Researcher: The target is a thioesterase from Actinomycetes, possibly just one domain of it: MTHRDAFNAALAHLVPQAHRMGVRAVELEPGRIACRVPLDGNGNHIGTMYAGVLFTVAEVLGGGICLPSFDLTRYYPVVRSVRIDFTKPARTDVVAEAALDGIEAIRTEVQAHGRADFTLNATLRDTTGIVVASTEGAYQLRAR

The starting nanobody, numbered sequentially along its chain, is: EVQLVESGGGLVQAGGSLRLSCVASGITSNLSHMAWYRQPPGNERDWVATILVDLTFYADSVKGRFTVSRDNAKNTLYLQMNSLEPEDTATYYCWDINRDIWGQGTLVTVSS

Co-folded model of the target and the binder:
């Protein structure tokens, strides 16, 4: 079972609202995550994707990327803040992606000090490749 | 410096096939975020197909007829175009989404 398949299998239980929106990971590897969400069922009154859905598909990346990247029996992530900028209308399904560099440094820091801060920035693109939103997320990994 | 060069365009009769190539030079990382667009004569540039990560997406007008693919070993993006129609006549461009670089285009003319 891949990390992607494990995340998708657990999503209905762990984050039922994201699952109902149709959020699914399409890639999940240490330091790399991509999720998609359909426009169908998630539109607003003018036929673009509801802003709350865009936030949701971006926000779940933070918890999801930790699954393959860190030992979650020893550590847990905390979201501190997420800023989202909506730059263009989302008129298709959306793919949200993030990457996390420096995983070993984060592990070393949390092992030494019980906490490690990290930033996770996401890009949200429509199916034509156009950026429709972006996020800047501040997180902390904490020892249990 | 990264450059994209399209090739494989030409004149083809309706119902025919063409395979377009887009070769990336100057960098050898993967082609994980790529798209094809086309500009019909006298019209604006229209979206054709996209690769994002491992997902592929197609405009409704080309679904089932066109296939986008890549060969990272050759730094090449492909567009296989089958069952061509006169409405497919356009200059075809590839786009490296992450680098925001476009090719110069290759002309496809479909005659009836």
């Amino acid at each position: 079972m891949t990390h992607r398949d494990a995340f998708n299998a657990a999503l209905a239980h762990l984050v039922p609202q994201a699952h109902r929106m149709g959020v699914r990971a399409v890639e999940l590897e240490p330091g790399r995550i991509a999720c998609r969400v359909p426009l169908d069922g998630n539109g607003n009154h003018i036929g673009t994707m509801y802003a709350g859905v865009l936030f949701t598909v971006a926000e779940v990346l933070g918890g999801g990327i930790c699954l393959p990247s860190f030992d979650l029996t020893r550590y847990y992530p905390v979201v501190r803040s997420v800023r989202i900028d909506f730059t263009k209308p989302a008129r298709t399904d959306v793919v949200a992606e993030a990457a996390l560099d420096g995983i070993e440094a984060i592990r070393t820091e949390v092992q030494a000090h019980g906490r490690a801060d990290f930033t996770l920035n996401a890009t949200l693109r429509d199916t034509t490749g156009i950026v429709v939103a972006s996020t800047e997320g501040a997180y902390q990994l904490r020892a249990r | 410096e990264v450059q994209l060069v399209e090739s494989g365009g030409g004149l083809v009769q309706a119902g025919g096939s063409l395979r377009l190539s887009c070769v990336a030079s100057g960098i050898t990382s993967n082609l994980s975020h790529m798209a094809w667009y086309r500009q019909p004569p006298g019209n604006e540039r229209d979206w054709v197909a996209t690769i994002l990560v491992d997902l592929t997406f197609y405009a409704d007008s080309v679904k089932g007829r066109f296939t986008v693919s890549r060969d990272n070993a050759k730094n090449t993006l492909y567009l296989q175009m089958n069952s061509l129609e006169p409405e497919d006549t356009a200059t075809y461009y590839c786009w490296d989404i992450n680098r925001d670089i476009w090719g110069q285009g290759t002309l496809v003319t479909v005659s009836s």

Modeller: Every structure and outcome here is computed, with no experimental confirmation.

Researcher: Is binding lost with leucine 52 to methionine, in the binder's CDR2?

Modeller: No, a gain is predicted, and this mutant becomes the incumbent. Both side chains rest against the target's Val95 and Arg125. The contacts don't explain the gain, though flexible, unbranched methionine may fit more snugly.

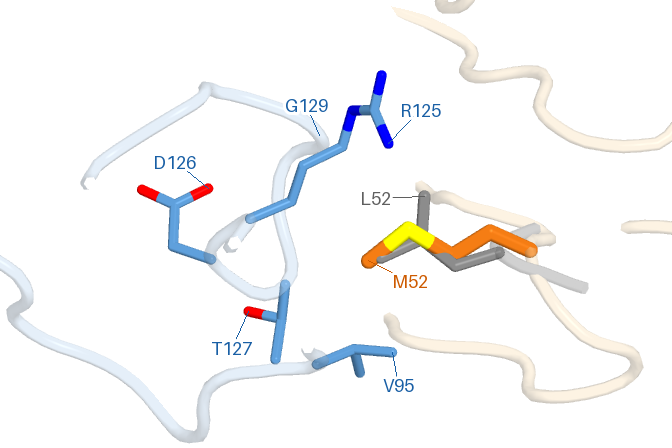
Leucine 52 to methionine beside Val95 and Arg125, with the old side chain gray, the new one orange and target residues blue. In every panel, a dashed line is a polar contact in that particular model; the discussion ignores those that don't recur across predictions.

Researcher: Is phenylalanine 57 to isoleucine, also in CDR2, a downgrade from the incumbent?

Modeller: Yes, a large predicted downgrade. Phe57 lies against the target's Val95 and Thr127, whereas the mutant cannot be placed reliably. Isoleucine is hydrophobic too, so the ring's reach or flat shape probably matters.

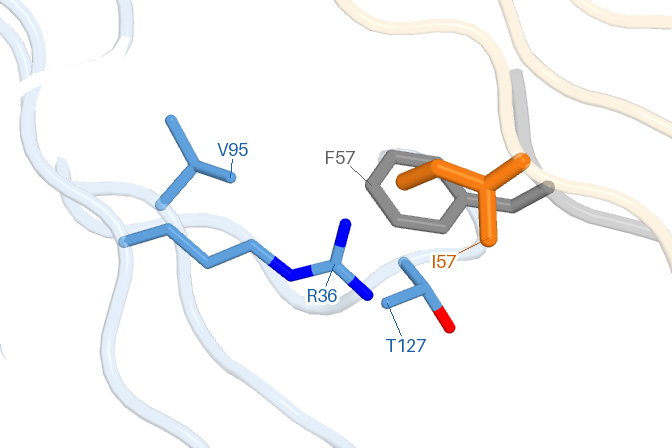
Phenylalanine 57 to isoleucine, with the target's Arg36, Val95 and Thr127.

Researcher: After histidine 33 to asparagine in CDR1, does binding go down?

Modeller: No, it is predicted to stay about level, and the incumbent stands. His33 both touches and hydrogen-bonds to the target's Glu97. Asparagine keeps only the hydrogen bond, suggesting that this is the useful part.

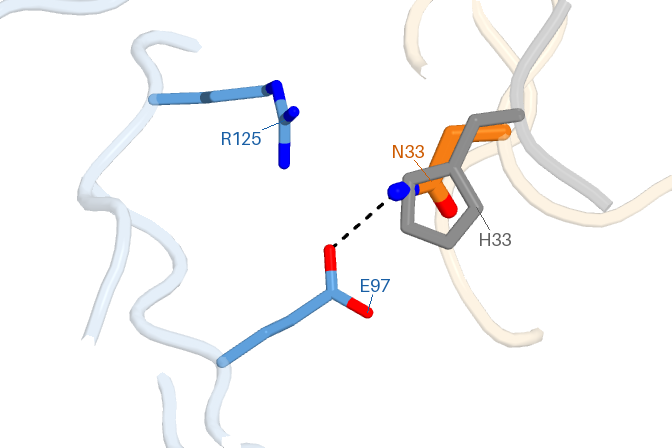
Histidine 33 to asparagine, with the target's Glu97 and Arg125.

Researcher: Rate valine 53 to glutamine, in CDR2.

Modeller: Most likely harmful to predicted binding, so we keep valine. It nestles against the target's Val26, Glu27 and Glu97, while glutamine only grazes Glu27 and Arg32. A compact nonpolar group seems to fit better, even beside glutamates, whose stems offer carbon surface.

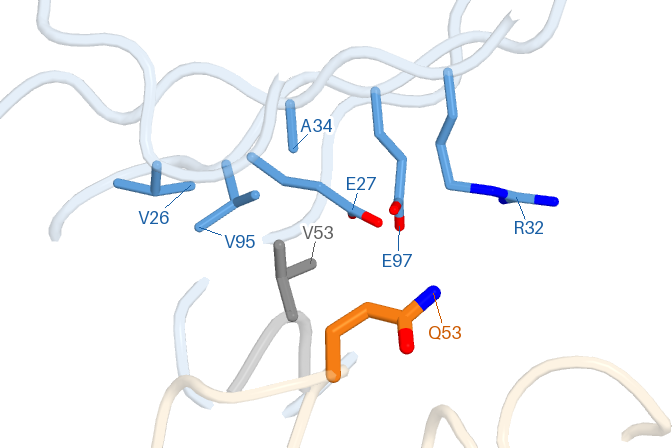
Valine 53 to glutamine, with the target's Val26, Glu27, Arg32 and Glu97.

Researcher: Is the binder worse with histidine 33 to tyrosine plus leucine 55 to serine, in CDR2?

Modeller: Yes, it is predicted to bind far worse, with no dependable binding geometry. In the incumbent, His33 bonds to the target's Glu97 and Leu55 covers its Val26. Tyrosine might crowd the first site, or serine expose the second, but the pair doesn't let us assign blame.

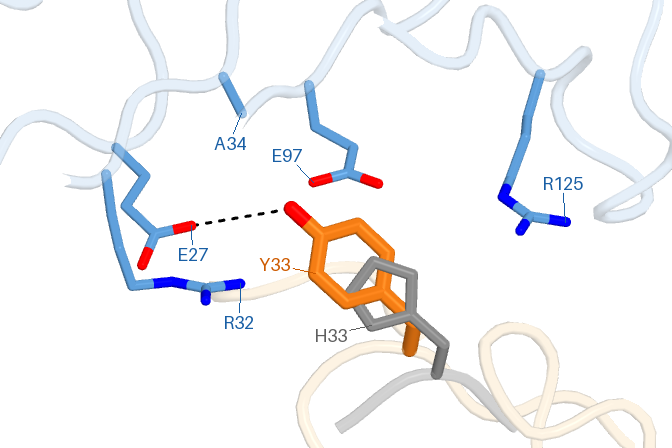
Histidine 33 to tyrosine, with the target's Glu27, Glu97 and Arg125.

Researcher: Sort isoleucine 97 to leucine, in the binder's CDR3: stronger, weaker or no change?

Modeller: Predicted stronger, making it the incumbent. Leucine keeps isoleucine's contacts with the target's Arg125 and Gly129, and its backbone now hydrogen-bonds to Arg125. Moving the branch away from the main chain may let the loop settle closer.

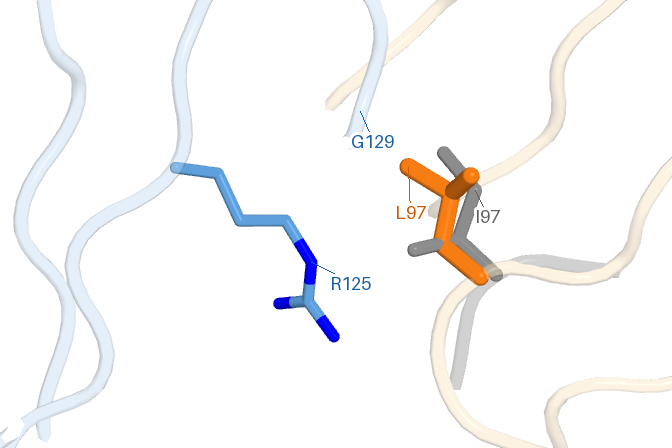
Isoleucine 97 to leucine, with the target's Arg125 and Gly129.

Researcher: Is binding lost with methionine 52 to tyrosine?

Modeller: Yes, predicted binding falls sharply, so methionine stays. Tyrosine still meets the target's Val95 and adds a hydrogen bond to its Asp126 backbone, but leaves Arg125. Elsewhere, the binder's Asp54 gains a salt bridge to Arg4, while its Phe57 loses contact with Arg36 and its Asn98 loses a hydrogen bond to Arg125. The bulky ring seems to shift the interface, costing more than the new bonds repay.

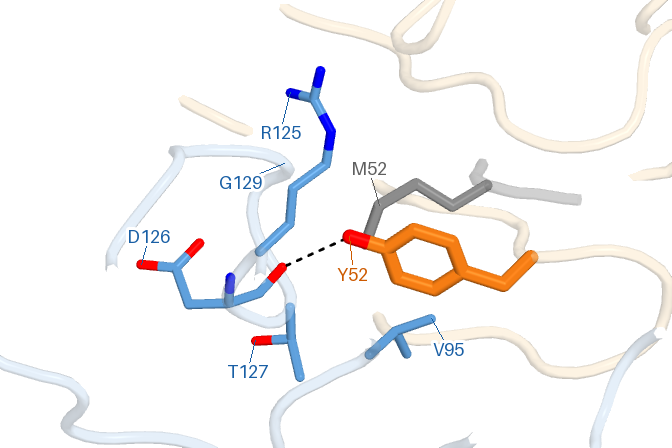
Methionine 52 to tyrosine, with the target's Val95, Arg125 and Asp126.

Researcher: Should methionine 52 to histidine count as a downgrade?

Modeller: Yes, a severe one in the prediction. Methionine's fit against the target's Val95 and Arg125 gives way to an uncertain placement of the binder. Taken with tyrosine, this suggests the site prefers a pliable nonpolar chain to a rigid ring bearing polar atoms.

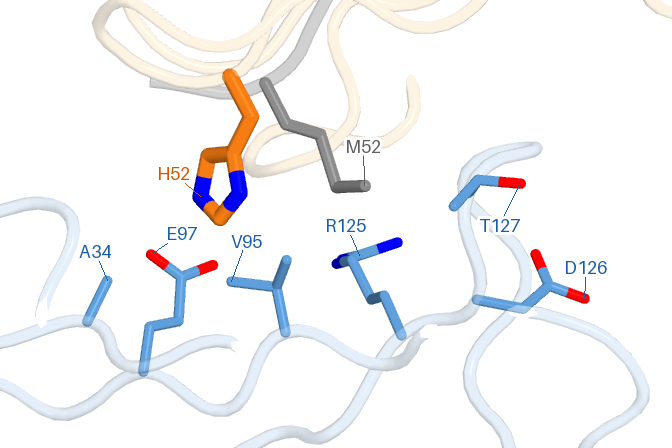
Methionine 52 to histidine, with the target's Val95, Glu97 and Arg125.

Researcher: Does binding drop after the binder's leucine 97 to arginine?

Modeller: Yes, it is expected to drop steeply, and no trustworthy complex emerges. Leu97, which we retain, sits against the target's Arg125 and Gly129. Arginine would bring a long, positive side chain next to Arg125, so repulsion and crowding are plausible causes.

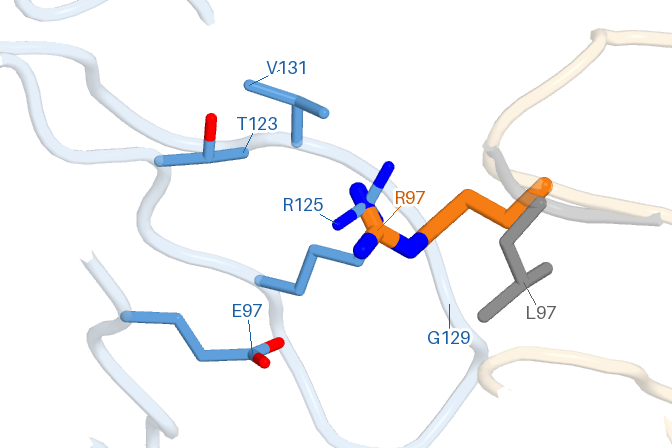
Leucine 97 to arginine, overlaid on the earlier design's pose, with the target's Arg125 and Gly129.

Researcher: How do you rate phenylalanine 57 to threonine?

Modeller: Very harmful, by the prediction. In this incumbent, Phe57 spans the target's Arg36 and Thr127. Threonine touches Thr127 and hydrogen-bonds to its backbone, but misses Arg36, and the binder's Leu55 comes away from Val26. The extra bond apparently cannot replace the ring's coverage.

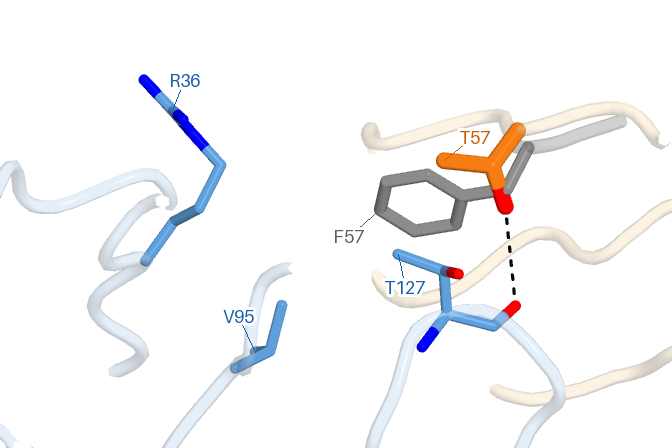
Phenylalanine 57 to threonine, with the target's Arg36, Val95 and Thr127.

Researcher: Does aspartate 54 to asparagine, in CDR2, make a worse binder?

Modeller: No, it is predicted to bind better and becomes the incumbent. Aspartate has no consistent partner, whereas asparagine hydrogen-bonds to the target's Val26 backbone. The binder's Val53 also reaches Ala34. An amide can donate a hydrogen bond, unlike a carboxylate, which may help anchor the loop.

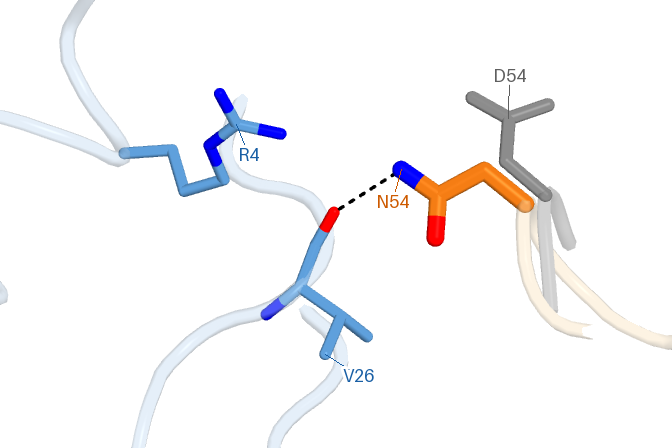
Aspartate 54 to asparagine, with the target's Arg4 and Val26.

Researcher: Stronger, weaker or unchanged: histidine 33 to asparagine together with asparagine 98 to aspartate, in CDR3?

Modeller: Stronger in the prediction, and both substitutions carry forward. Asn33 keeps histidine's hydrogen bond to the target's Glu97, and the binder's Val53 gains contact with that glutamate. At 98, a hydrogen bond to the target's Arg125 becomes a salt bridge, though Asp98 also sits near the like-charged Glu97. Asn33 alone was about neutral earlier, which hints that the salt bridge helps, but Asp98 is never tested alone.

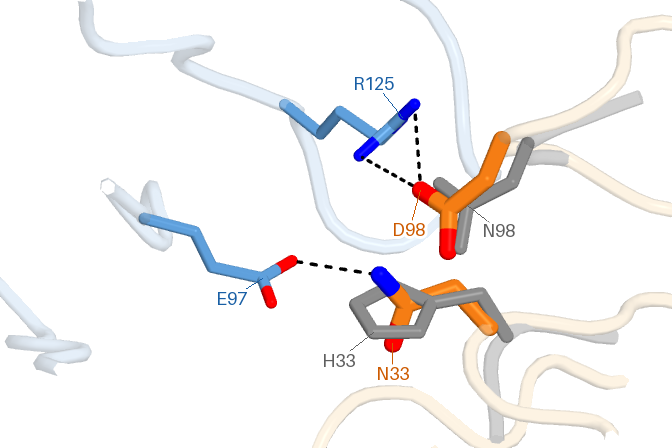
Histidine 33 to asparagine and asparagine 98 to aspartate, with the target's Glu97 and Arg125.

Researcher: On this incumbent, is binding lost with phenylalanine 57 to isoleucine?

Modeller: Yes, predicted binding again declines heavily. Isoleucine holds on to the target's Thr127 but gives up Arg36. An aromatic face can lie along an arginine side chain, and isoleucine is probably too short to substitute.

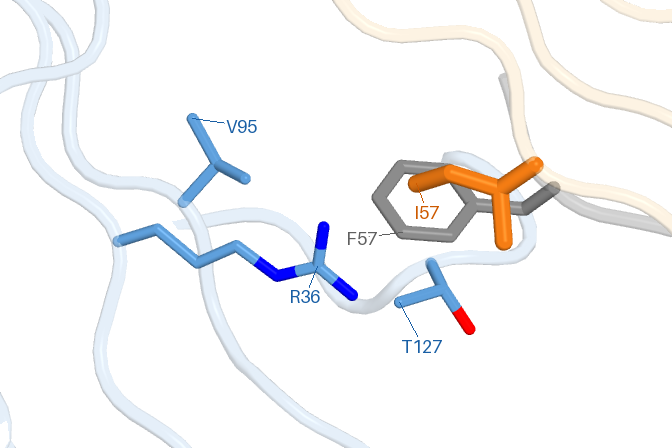
Phenylalanine 57 to isoleucine, with the target's Arg36, Val95 and Thr127.

Researcher: Is phenylalanine 57 to serine a step down?

Modeller: Yes, a clear predicted step down, so phenylalanine remains. Serine loses the target's Arg36 and only brushes Thr127, consistent with a need for the ring. The contacts don't explain why it costs less than isoleucine or threonine.

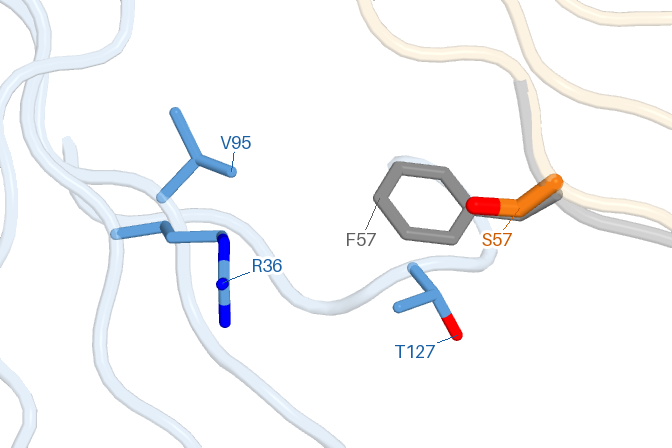
Phenylalanine 57 to serine, with the target's Arg36, Val95 and Thr127.

Researcher: Does binding go down after leucine 55 to methionine?

Modeller: No, it is modelled as roughly level, so leucine stays. Methionine keeps leucine's contact with the target's Val26 and extends to Arg36 and Val95. Touching more residues need not help, perhaps because ordering a flexible chain has a cost.

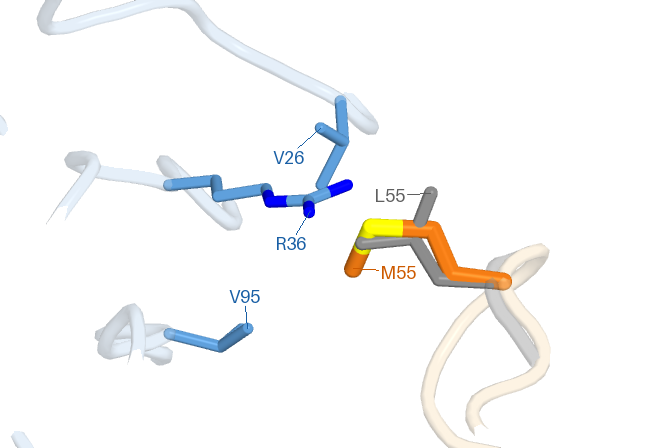
Leucine 55 to methionine, with the target's Val26, Arg36 and Val95.

Researcher: Which design is best overall?

Modeller: The one carrying Asn33, Met52, Asn54, Leu97 and Asp98. It is predicted to bind far better than the start, with a confidently modelled interface: EVQLVESGGGLVQAGGSLRLSCVASGITSNLSNMAWYRQPPGNERDWVATIMVNLTFYADSVKGRFTVSRDNAKNTLYLQMNSLEPEDTATYYCWDLDRDIWGQGTLVTVSS

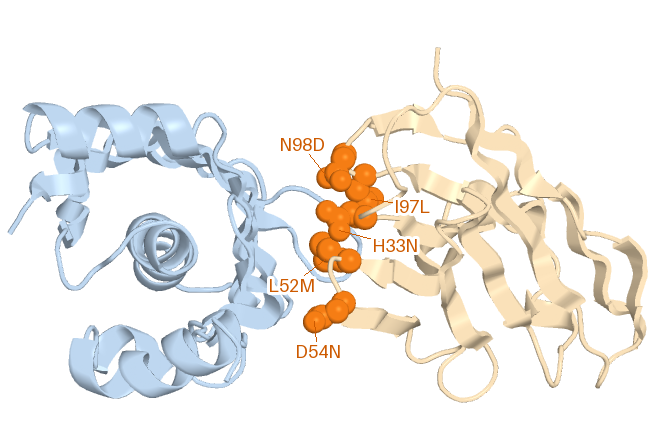
The final complex, with the target pale blue, the binder pale orange and side chains that differ from the start as orange spheres.

Researcher: What does this target want from a binder?

Modeller: The predictions favor nonpolar coverage of its strands by CDR2: flexible Met52 against Val95 and Arg125, compact Val53 by Val26 and Glu27, leucine or methionine at 55 over Val26, and aromatic Phe57 across Arg36 and Thr127.

Around these, they favor well-placed polar partners: asparagine or histidine at 33 for the target's Glu97, and Asn54 for its Val26 backbone. The target's Arg125 suits the binder's Leu97 and probably a negative charge at 98. The binder's Tyr37, Trp47, Thr50 and Trp95 hold the target's loop from Thr127 to Ile130, though their preferences are untested.

The predictions argue against polar rings at 52, glutamine at 53, smaller nonaromatic residues at 57, arginine at 97, and Tyr33 combined with Ser55. They also disfavor gaining a hydrogen bond at the expense of a close fit.